# Shaping a minibinder for a Streptomyces barstar-domain protein

A cysteine sits in a helical stretch of this binding site, with a serine on one side and an arginine, a glycine and an alanine on the other. The target is a barstar (barnase inhibitor) domain-containing protein from Streptomyces, and the binder was a 70-residue miniprotein. All structures and binding effects here were computed, and none was measured.

Target sequence: MSGYLVPDRFDVIAYNADHQASAILRWVGENHDFTMTADGPWGQVSGKGADCFDALSRIREQLEPAGWFLGVNGARRDTWPSGSCRGAGGFLVCHLTPGVLPRREDLIQTFHEAPRETLATVAEQIHFEEQWRTSL

Starting binder: MKKKDENFYSIRKVFRYIQKKLEENGEPEEVKRILKQALSSGDVDEEDKFVLEFLIEMVEQYHKKKKKKR

A model of the two together, with the target as the first chain:
């Protein structure tokens, strides 16, 4: 059993309409080649990316057609990883406030629990980041 | 994306090195020492400082939990 800088498994909650269920996210990889798997009511899906945030997004895109949303900070509409966050594996994201540059307290862990009402699709998250960028 | 990737300790290089050390059964104290050394160099911008400090905290918390579990 190897010791990683970051836990190799995250126990999370997934939401679908008025349901919730347990899910497990696992990751492996290094450099620019990360793979994440998500085990839940849907079975197992996987995603690849240059960091774990990208890999998470690939998983989310597969879950969204069935109405499943992962209750993690990296799936919030108003979060996005900086370049340094991506460089550190994608385990941190910045909470974004329109018109405001992120500060240290805006750095939060990608796979920590997020409130259901804050979750969005990957496309909605991208749109929010684009609007935030233009608001500065 | 205004990263100083030509610097001695770009975040990506530090993370990759630490990940390899842990996979080789490296001691968490060695990993913390490397992170603290990177943090104390003169060329770390404020965002990188925050990321490095976070990584130090994660190493401390993760290995503490893992040792108590075992």

Each trial was built on and compared with the parent, meaning the best design up to that point.

## 1. Position 11

Methionine in place of the binder's Ile11 was predicted to be beneficial. Both side chains lay against the target's Ser84, Gly87 and Ala88, so the unbranched, flexible methionine may simply have fitted this shallow surface better. Nearby, the binder's Phe8 gained contact with Arg86 and Gly87. This variant became the parent.

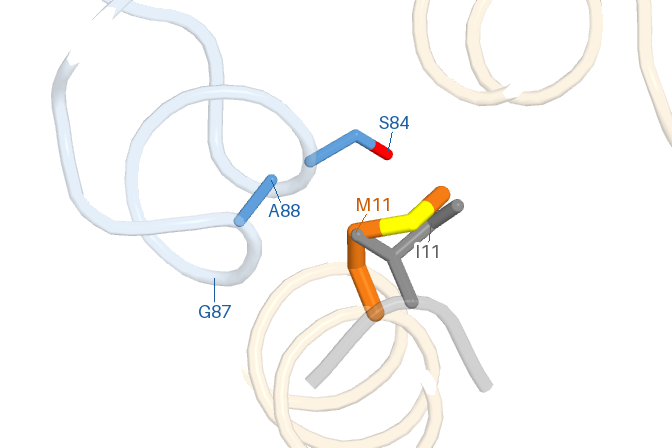
Methionine (orange) in place of Ile11 (gray), with the target's Ser84, Gly87 and Ala88 in blue. These views use one predicted model apiece and draw its polar contacts as dashes; only those that persist from model to model count as bonds in the text.

## 2. Position 19

Asparagine in place of Gln19, in the first helix, came out ahead in the prediction. The glutamine had only grazed the target's Trp27 and Gly29, whereas the shorter amide rested against Met1. Elsewhere, the binder's Glu47 gained a hydrogen bond to the Gly83 backbone and Phe50 reached Arg103, so the benefit may have been partly indirect. Asn19 was kept.

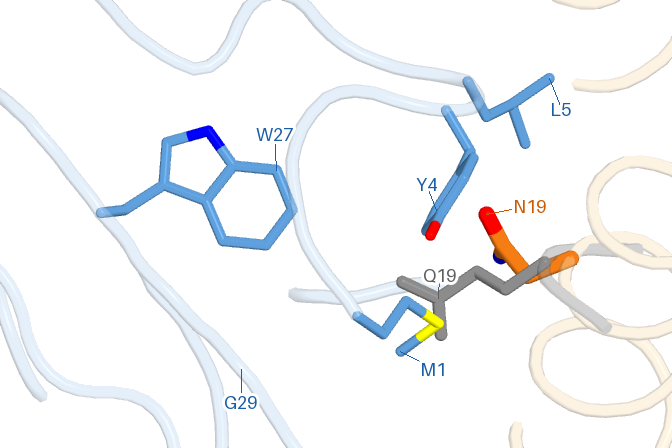
Asparagine in place of Gln19, with the target's Met1, Trp27 and Gly29.

## 3. Positions 11, 12, 50 and 54

Serine in place of Met11, tyrosine in place of Arg12, glutamate in place of Phe50 and tyrosine in place of Phe54 were together predicted to be strongly deleterious. No reliable binding arrangement emerged. In the parent, Arg12 had hydrogen-bonded to the target's His32 and the backbone of Asn31, Ala50, Arg86 and Gly87, a network tyrosine could hardly reproduce. Hydrophobic bulk also disappeared at 11 and 50, so the blame could not be assigned.

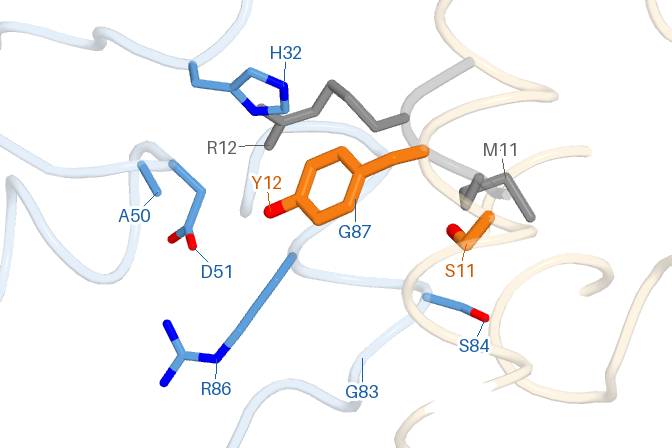
Tyrosine in place of Arg12 and serine in place of Met11, overlaid on the parent's pose near the target's His32, Ala50 and Gly87.

## 4. Positions 8, 12, 47 and 65

With aspartate in place of Phe8, lysine in place of Arg12, proline in place of Glu47 and asparagine in place of Lys65, the binder fell far behind in the prediction. Its placement became uncertain. Lysine kept arginine's charge but lacked its spread of hydrogen-bond donors. Losing the Phe8 ring against the target's His32 and Arg86, or the Glu47 hydrogen bond to Ser82, could also have mattered.

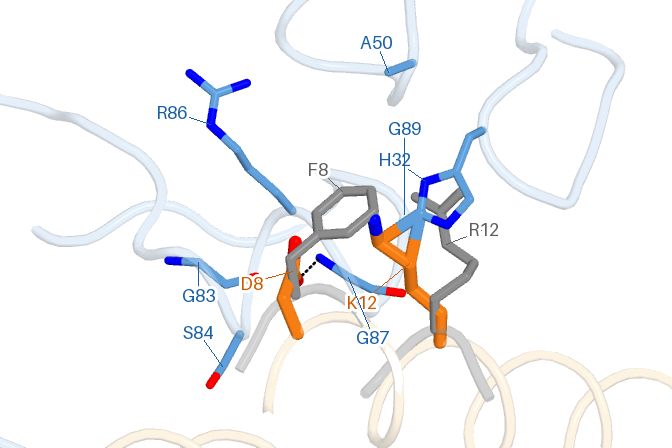
Lysine in place of Arg12 and aspartate in place of Phe8, with the target's His32, Ala50, Arg86 and Gly87.

## 5. Positions 8, 23 and 50

Tyrosine in place of Phe8, leucine in place of Glu23 and histidine in place of Phe50 were predicted to destabilize the complex. The new residues largely kept the old contacts, although Tyr8 no longer touched the target's His32. The unchanged Arg12, however, lost its hydrogen bonds to the backbone of Asn31, Ala50 and Arg86, a plausible source of the cost.

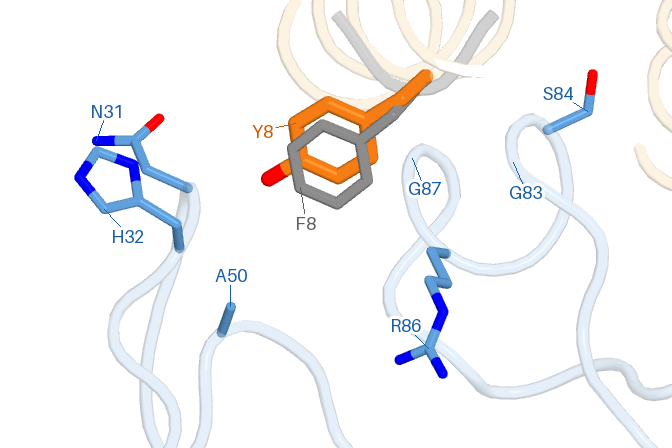
Tyrosine in place of Phe8, with the target's His32, Gly83, Arg86 and Gly87.

## 6. Positions 15, 55 and 59

Serine in place of Phe15, phenylalanine in place of Leu55 and asparagine in place of Val59 were predicted to be severely deleterious. The binder had no dependable docked position. Phe15 had covered the target's Ala88, Gly89 and Phe91, and Val59 had rested on Leu5. Small polar residues probably suited these greasy surfaces poorly, though the larger ring at 55 may have contributed.

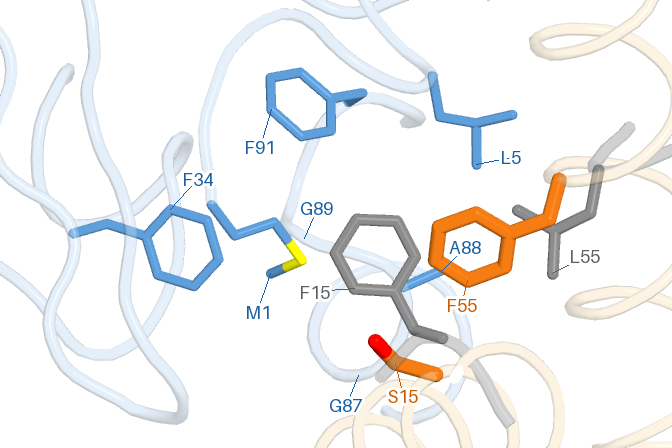
Serine in place of Phe15 and phenylalanine in place of Leu55, overlaid on the parent's pose near the target's Leu5, Ala88 and Phe91.

## 7. Positions 50, 54 and 59

Tryptophan in place of both Phe50 and Phe54, with alanine in place of Val59, was predicted to stabilize the complex. In the third helix, Trp50 still lay against the target's Arg103 and Arg104, and broad aromatic rings generally pair well with arginine. Position 54 went from touching Leu92 and Gln109 to touching Val6, Phe91 and Leu92, while Ala59 nearly lost contact with Leu5. Better hydrophobic coverage was a likely explanation, but no substitution was tested alone. All three were carried forward.

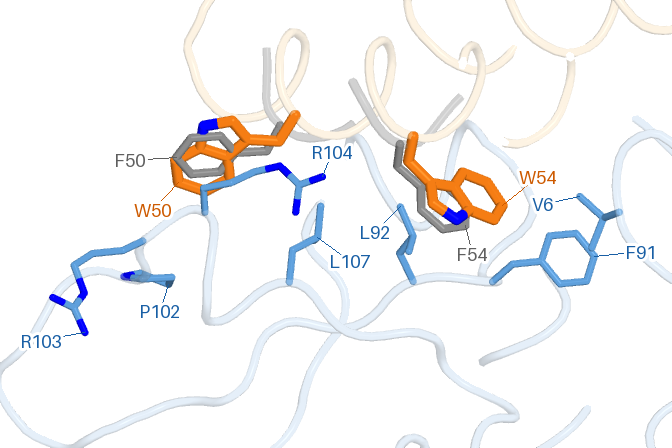
Tryptophans in place of Phe50 and Phe54, with the target's Val6, Phe91, Leu92, Arg103 and Arg104.

## 8. Positions 7, 39, 55 and 65

Glutamate in place of Asn7, histidine in place of Leu39, methionine in place of Leu55 and glutamate in place of Lys65 were predicted to be neutral overall. Met55 settled against the target's Leu5 and Ala88, which leucine had only brushed, and the other new residues made no lasting contact. Phe8 meanwhile lost its packing on Gly83, Arg86 and Gly87, so gains and losses may have cancelled. The parent was retained.

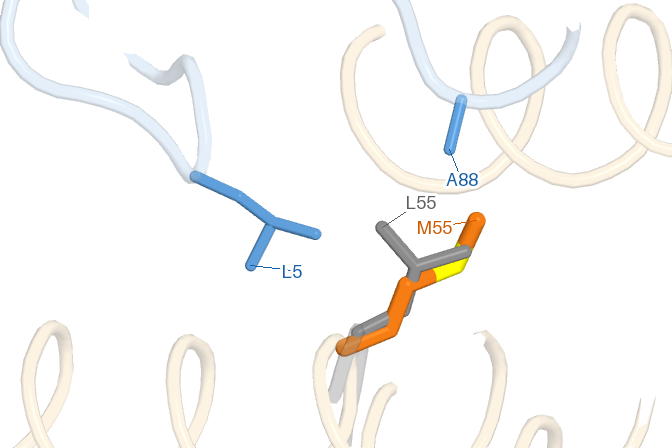
Methionine in place of Leu55, with the target's Leu5 and Ala88.

## 9. Positions 15, 19, 23 and 65

Leucine in place of Phe15, glutamate in place of Asn19, leucine in place of Glu23 and arginine in place of Lys65 came out far behind in the prediction. No trustworthy complex was obtained. Of the replaced residues, only Phe15 had been in firm contact, on the target's Ala88 and Gly89. Losing its flat ring was a reasonable suspect, as was the new charge at 19.

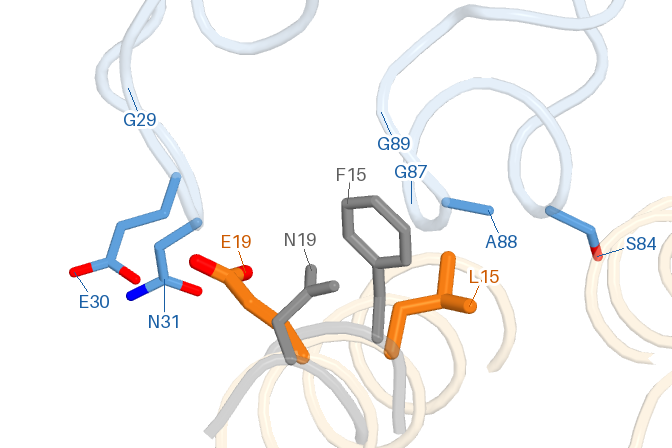
Leucine in place of Phe15 and glutamate in place of Asn19, overlaid on the parent's pose near the target's Glu30, Ala88 and Gly89.

## 10. Positions 51, 53 and 59

Leucine in place of Val51, aspartate in place of Glu53 and leucine in place of Ala59 were predicted to destabilize the complex greatly. Leu51 kept the target's Ser84 and Cys85 but lost Leu92. Aspartate, one carbon shorter than glutamate, gave up the salt bridge to Arg104. These losses may have outweighed the new packing of Leu59 on Leu5.

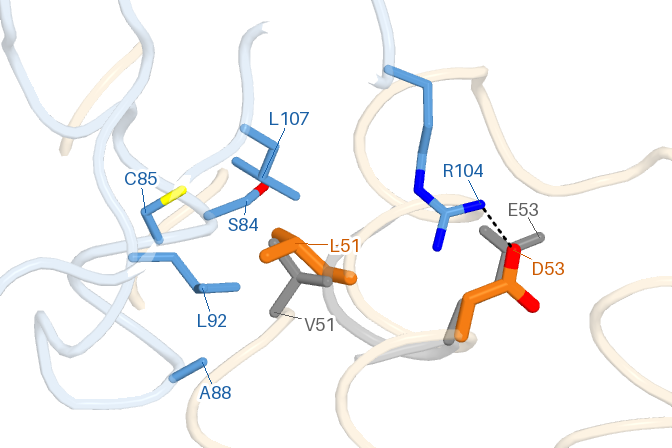
Leucine in place of Val51 and aspartate in place of Glu53, with the target's Ser84, Cys85, Leu92 and Arg104.

## 11. Positions 7, 11 and 62

Glutamine in place of Asn7, tyrosine in place of Met11 and phenylalanine in place of Tyr62 were predicted to be highly deleterious. The binding geometry was left unresolved. A rigid ring may have been too bulky where Met11 had met the target's Ser84, Gly87 and Ala88. Position 62, beside Gly3 and Tyr4, also lost its hydroxyl, so the cause stayed open.

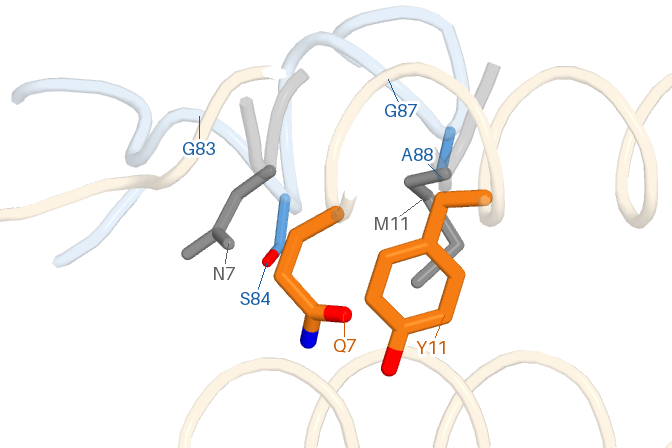
Tyrosine in place of Met11 and glutamine in place of Asn7, with the target's Gly83, Ser84, Gly87 and Ala88.

## 12. Position 58

Glutamine in place of Met58 was predicted to be neutral. Both residues leaned on the target's Leu5, suggesting that a side chain of similar length served here even with a polar tip. The substitution was not kept.

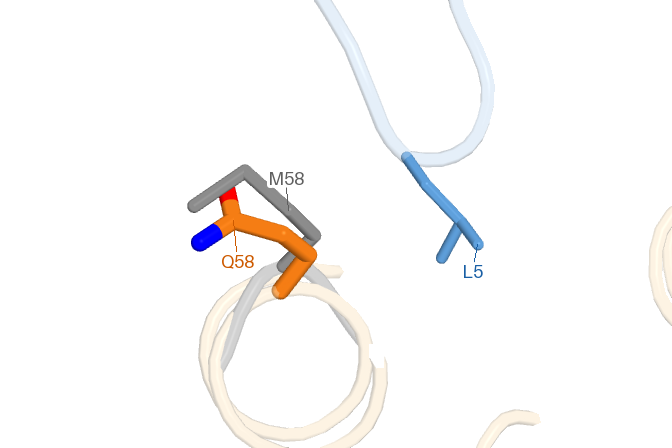
Glutamine in place of Met58, with the target's Leu5.

## 13. Position 15

Alanine in place of Phe15 came out far behind in the prediction. The ring had lain across the target's Ala88 and Gly89, while the methyl group scarcely reached Met1, Gly87 and Ala88. This isolated substitution showed how much the position mattered in the model, and it fitted the earlier results with serine and leucine. Such small target residues probably left a flat surface best covered by a ring.

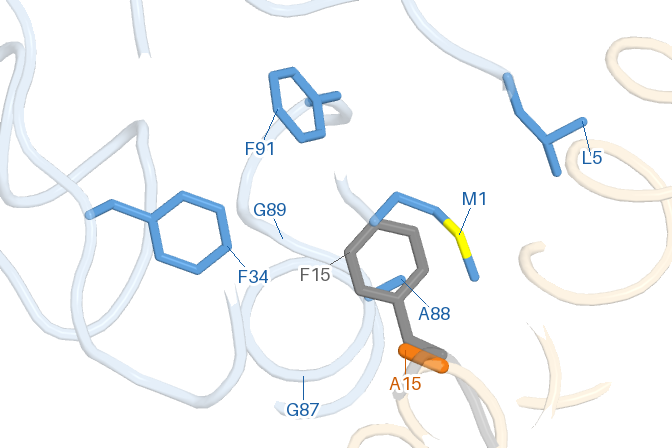
Alanine in place of Phe15, with the target's Met1, Gly87, Ala88 and Gly89.

## 14. Position 23

Arginine in place of Glu23 left predicted binding about level. The glutamate had no persistent partner, and arginine formed a salt bridge with the target's Glu30. Water competes well with exposed ion pairs, which may explain why this one added so little. The parent stayed unchanged.

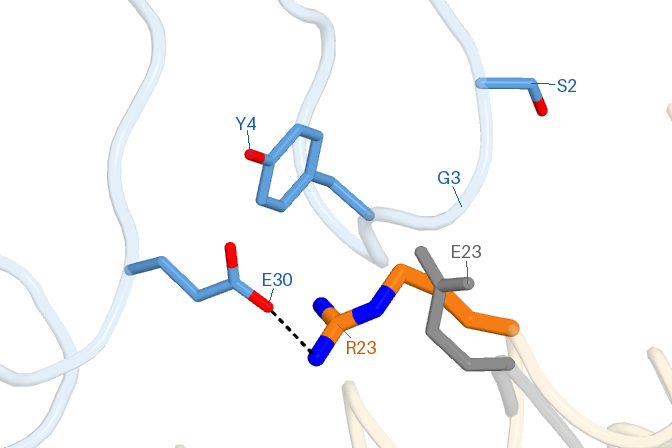
Arginine in place of Glu23, with the target's Glu30.

## 15. Positions 7, 16, 23 and 62

Valine in place of Asn7, asparagine in place of Arg16, arginine in place of Glu23 and arginine in place of Tyr62 were predicted to be beneficial. Arg16 had merely touched the target's Asn31, but Asn16 hydrogen-bonded to both its side chain and its backbone. Arg62 traded tyrosine's packing on Gly3 and Tyr4 for contact with Met1 and hydrogen bonds to the Ser2 and Tyr4 backbone. Arg23 again paired with Glu30, and Val7 had no steady partner.

Since Arg23 alone had been neutral, the new hydrogen bonds at 16 and 62 were the likelier contributors, though neither was isolated. This variant became the parent.

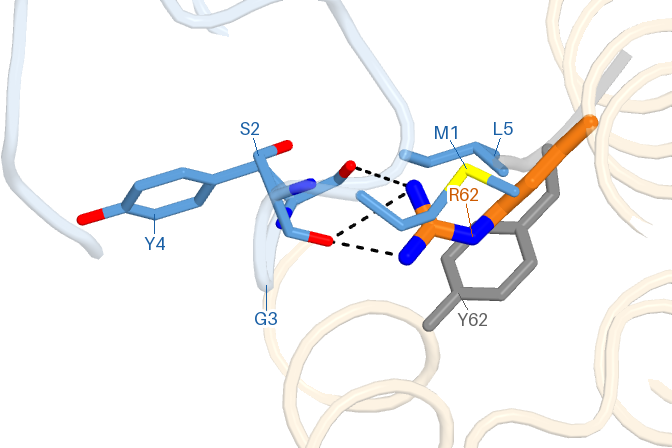
Arginine in place of Tyr62, with the target's Met1, Ser2, Gly3 and Tyr4.

## 16. Position 28

Phenylalanine in place of Pro28, in the second helix, was predicted to be neutral. The ring reached the target's Leu5, which proline had not. Arg62, however, exchanged its Met1 and Ser2 contacts for a hydrogen bond to the Leu5 backbone, perhaps offsetting the gain. Proline was retained.

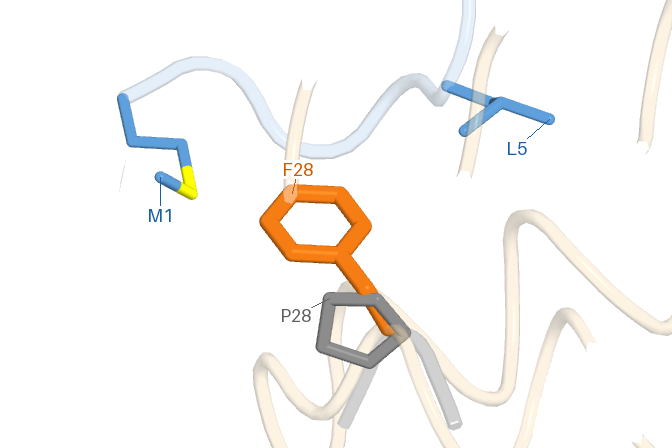
Phenylalanine in place of Pro28, with the target's Met1 and Leu5.

## What this target wants from a binder

The best design came from trial 15. It was far ahead of the start in the prediction, with a confidently modelled interface.

Final binder: MKKKDEVFYSMRKVFNYINKKLRENGEPEEVKRILKQALSSGDVDEEDKWVLEWLIEMAEQRHKKKKKKR

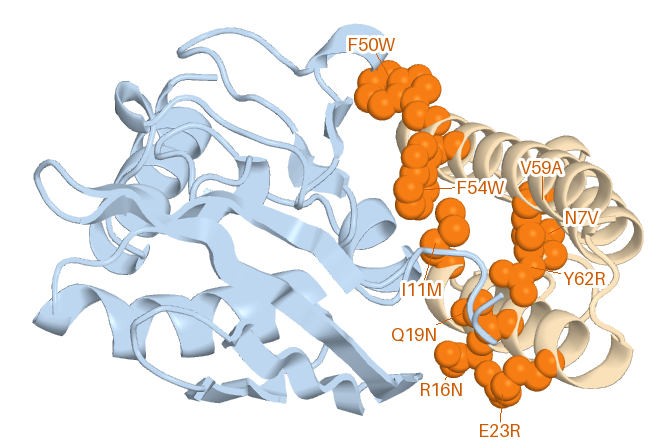
The final complex, with the target in pale blue, the binder in pale orange and side chains that differ from the start as orange spheres.

On the binder's first helix, the predictions favored an aromatic ring at 15 over the target's Ala88, Gly89 and Phe91, flexible methionine at 11 against Gly87 and Ala88, and asparagine at 19. Each of these was supported by a single substitution. Arginine at 12 and asparagine at 16 supplied hydrogen bonds around Asn31 and His32.

On the third helix, the favored combination had tryptophans at 50 and 54, against the target's Arg103/Arg104 and Val6/Phe91/Leu92 respectively. It also had compact valine at 51 by Cys85, glutamate at 53 long enough to reach Arg104, and arginine at 62 bonding to the N-terminal backbone. The evidence for these came from grouped substitutions.

The predictions argued most clearly against shrinking Phe15. With less certainty, they disfavored replacing Arg12, putting serine or tyrosine at 11, and enlarging Val51 while shortening Glu53. An extra salt bridge at 23 or extra packing at 28 brought no predicted gain on its own.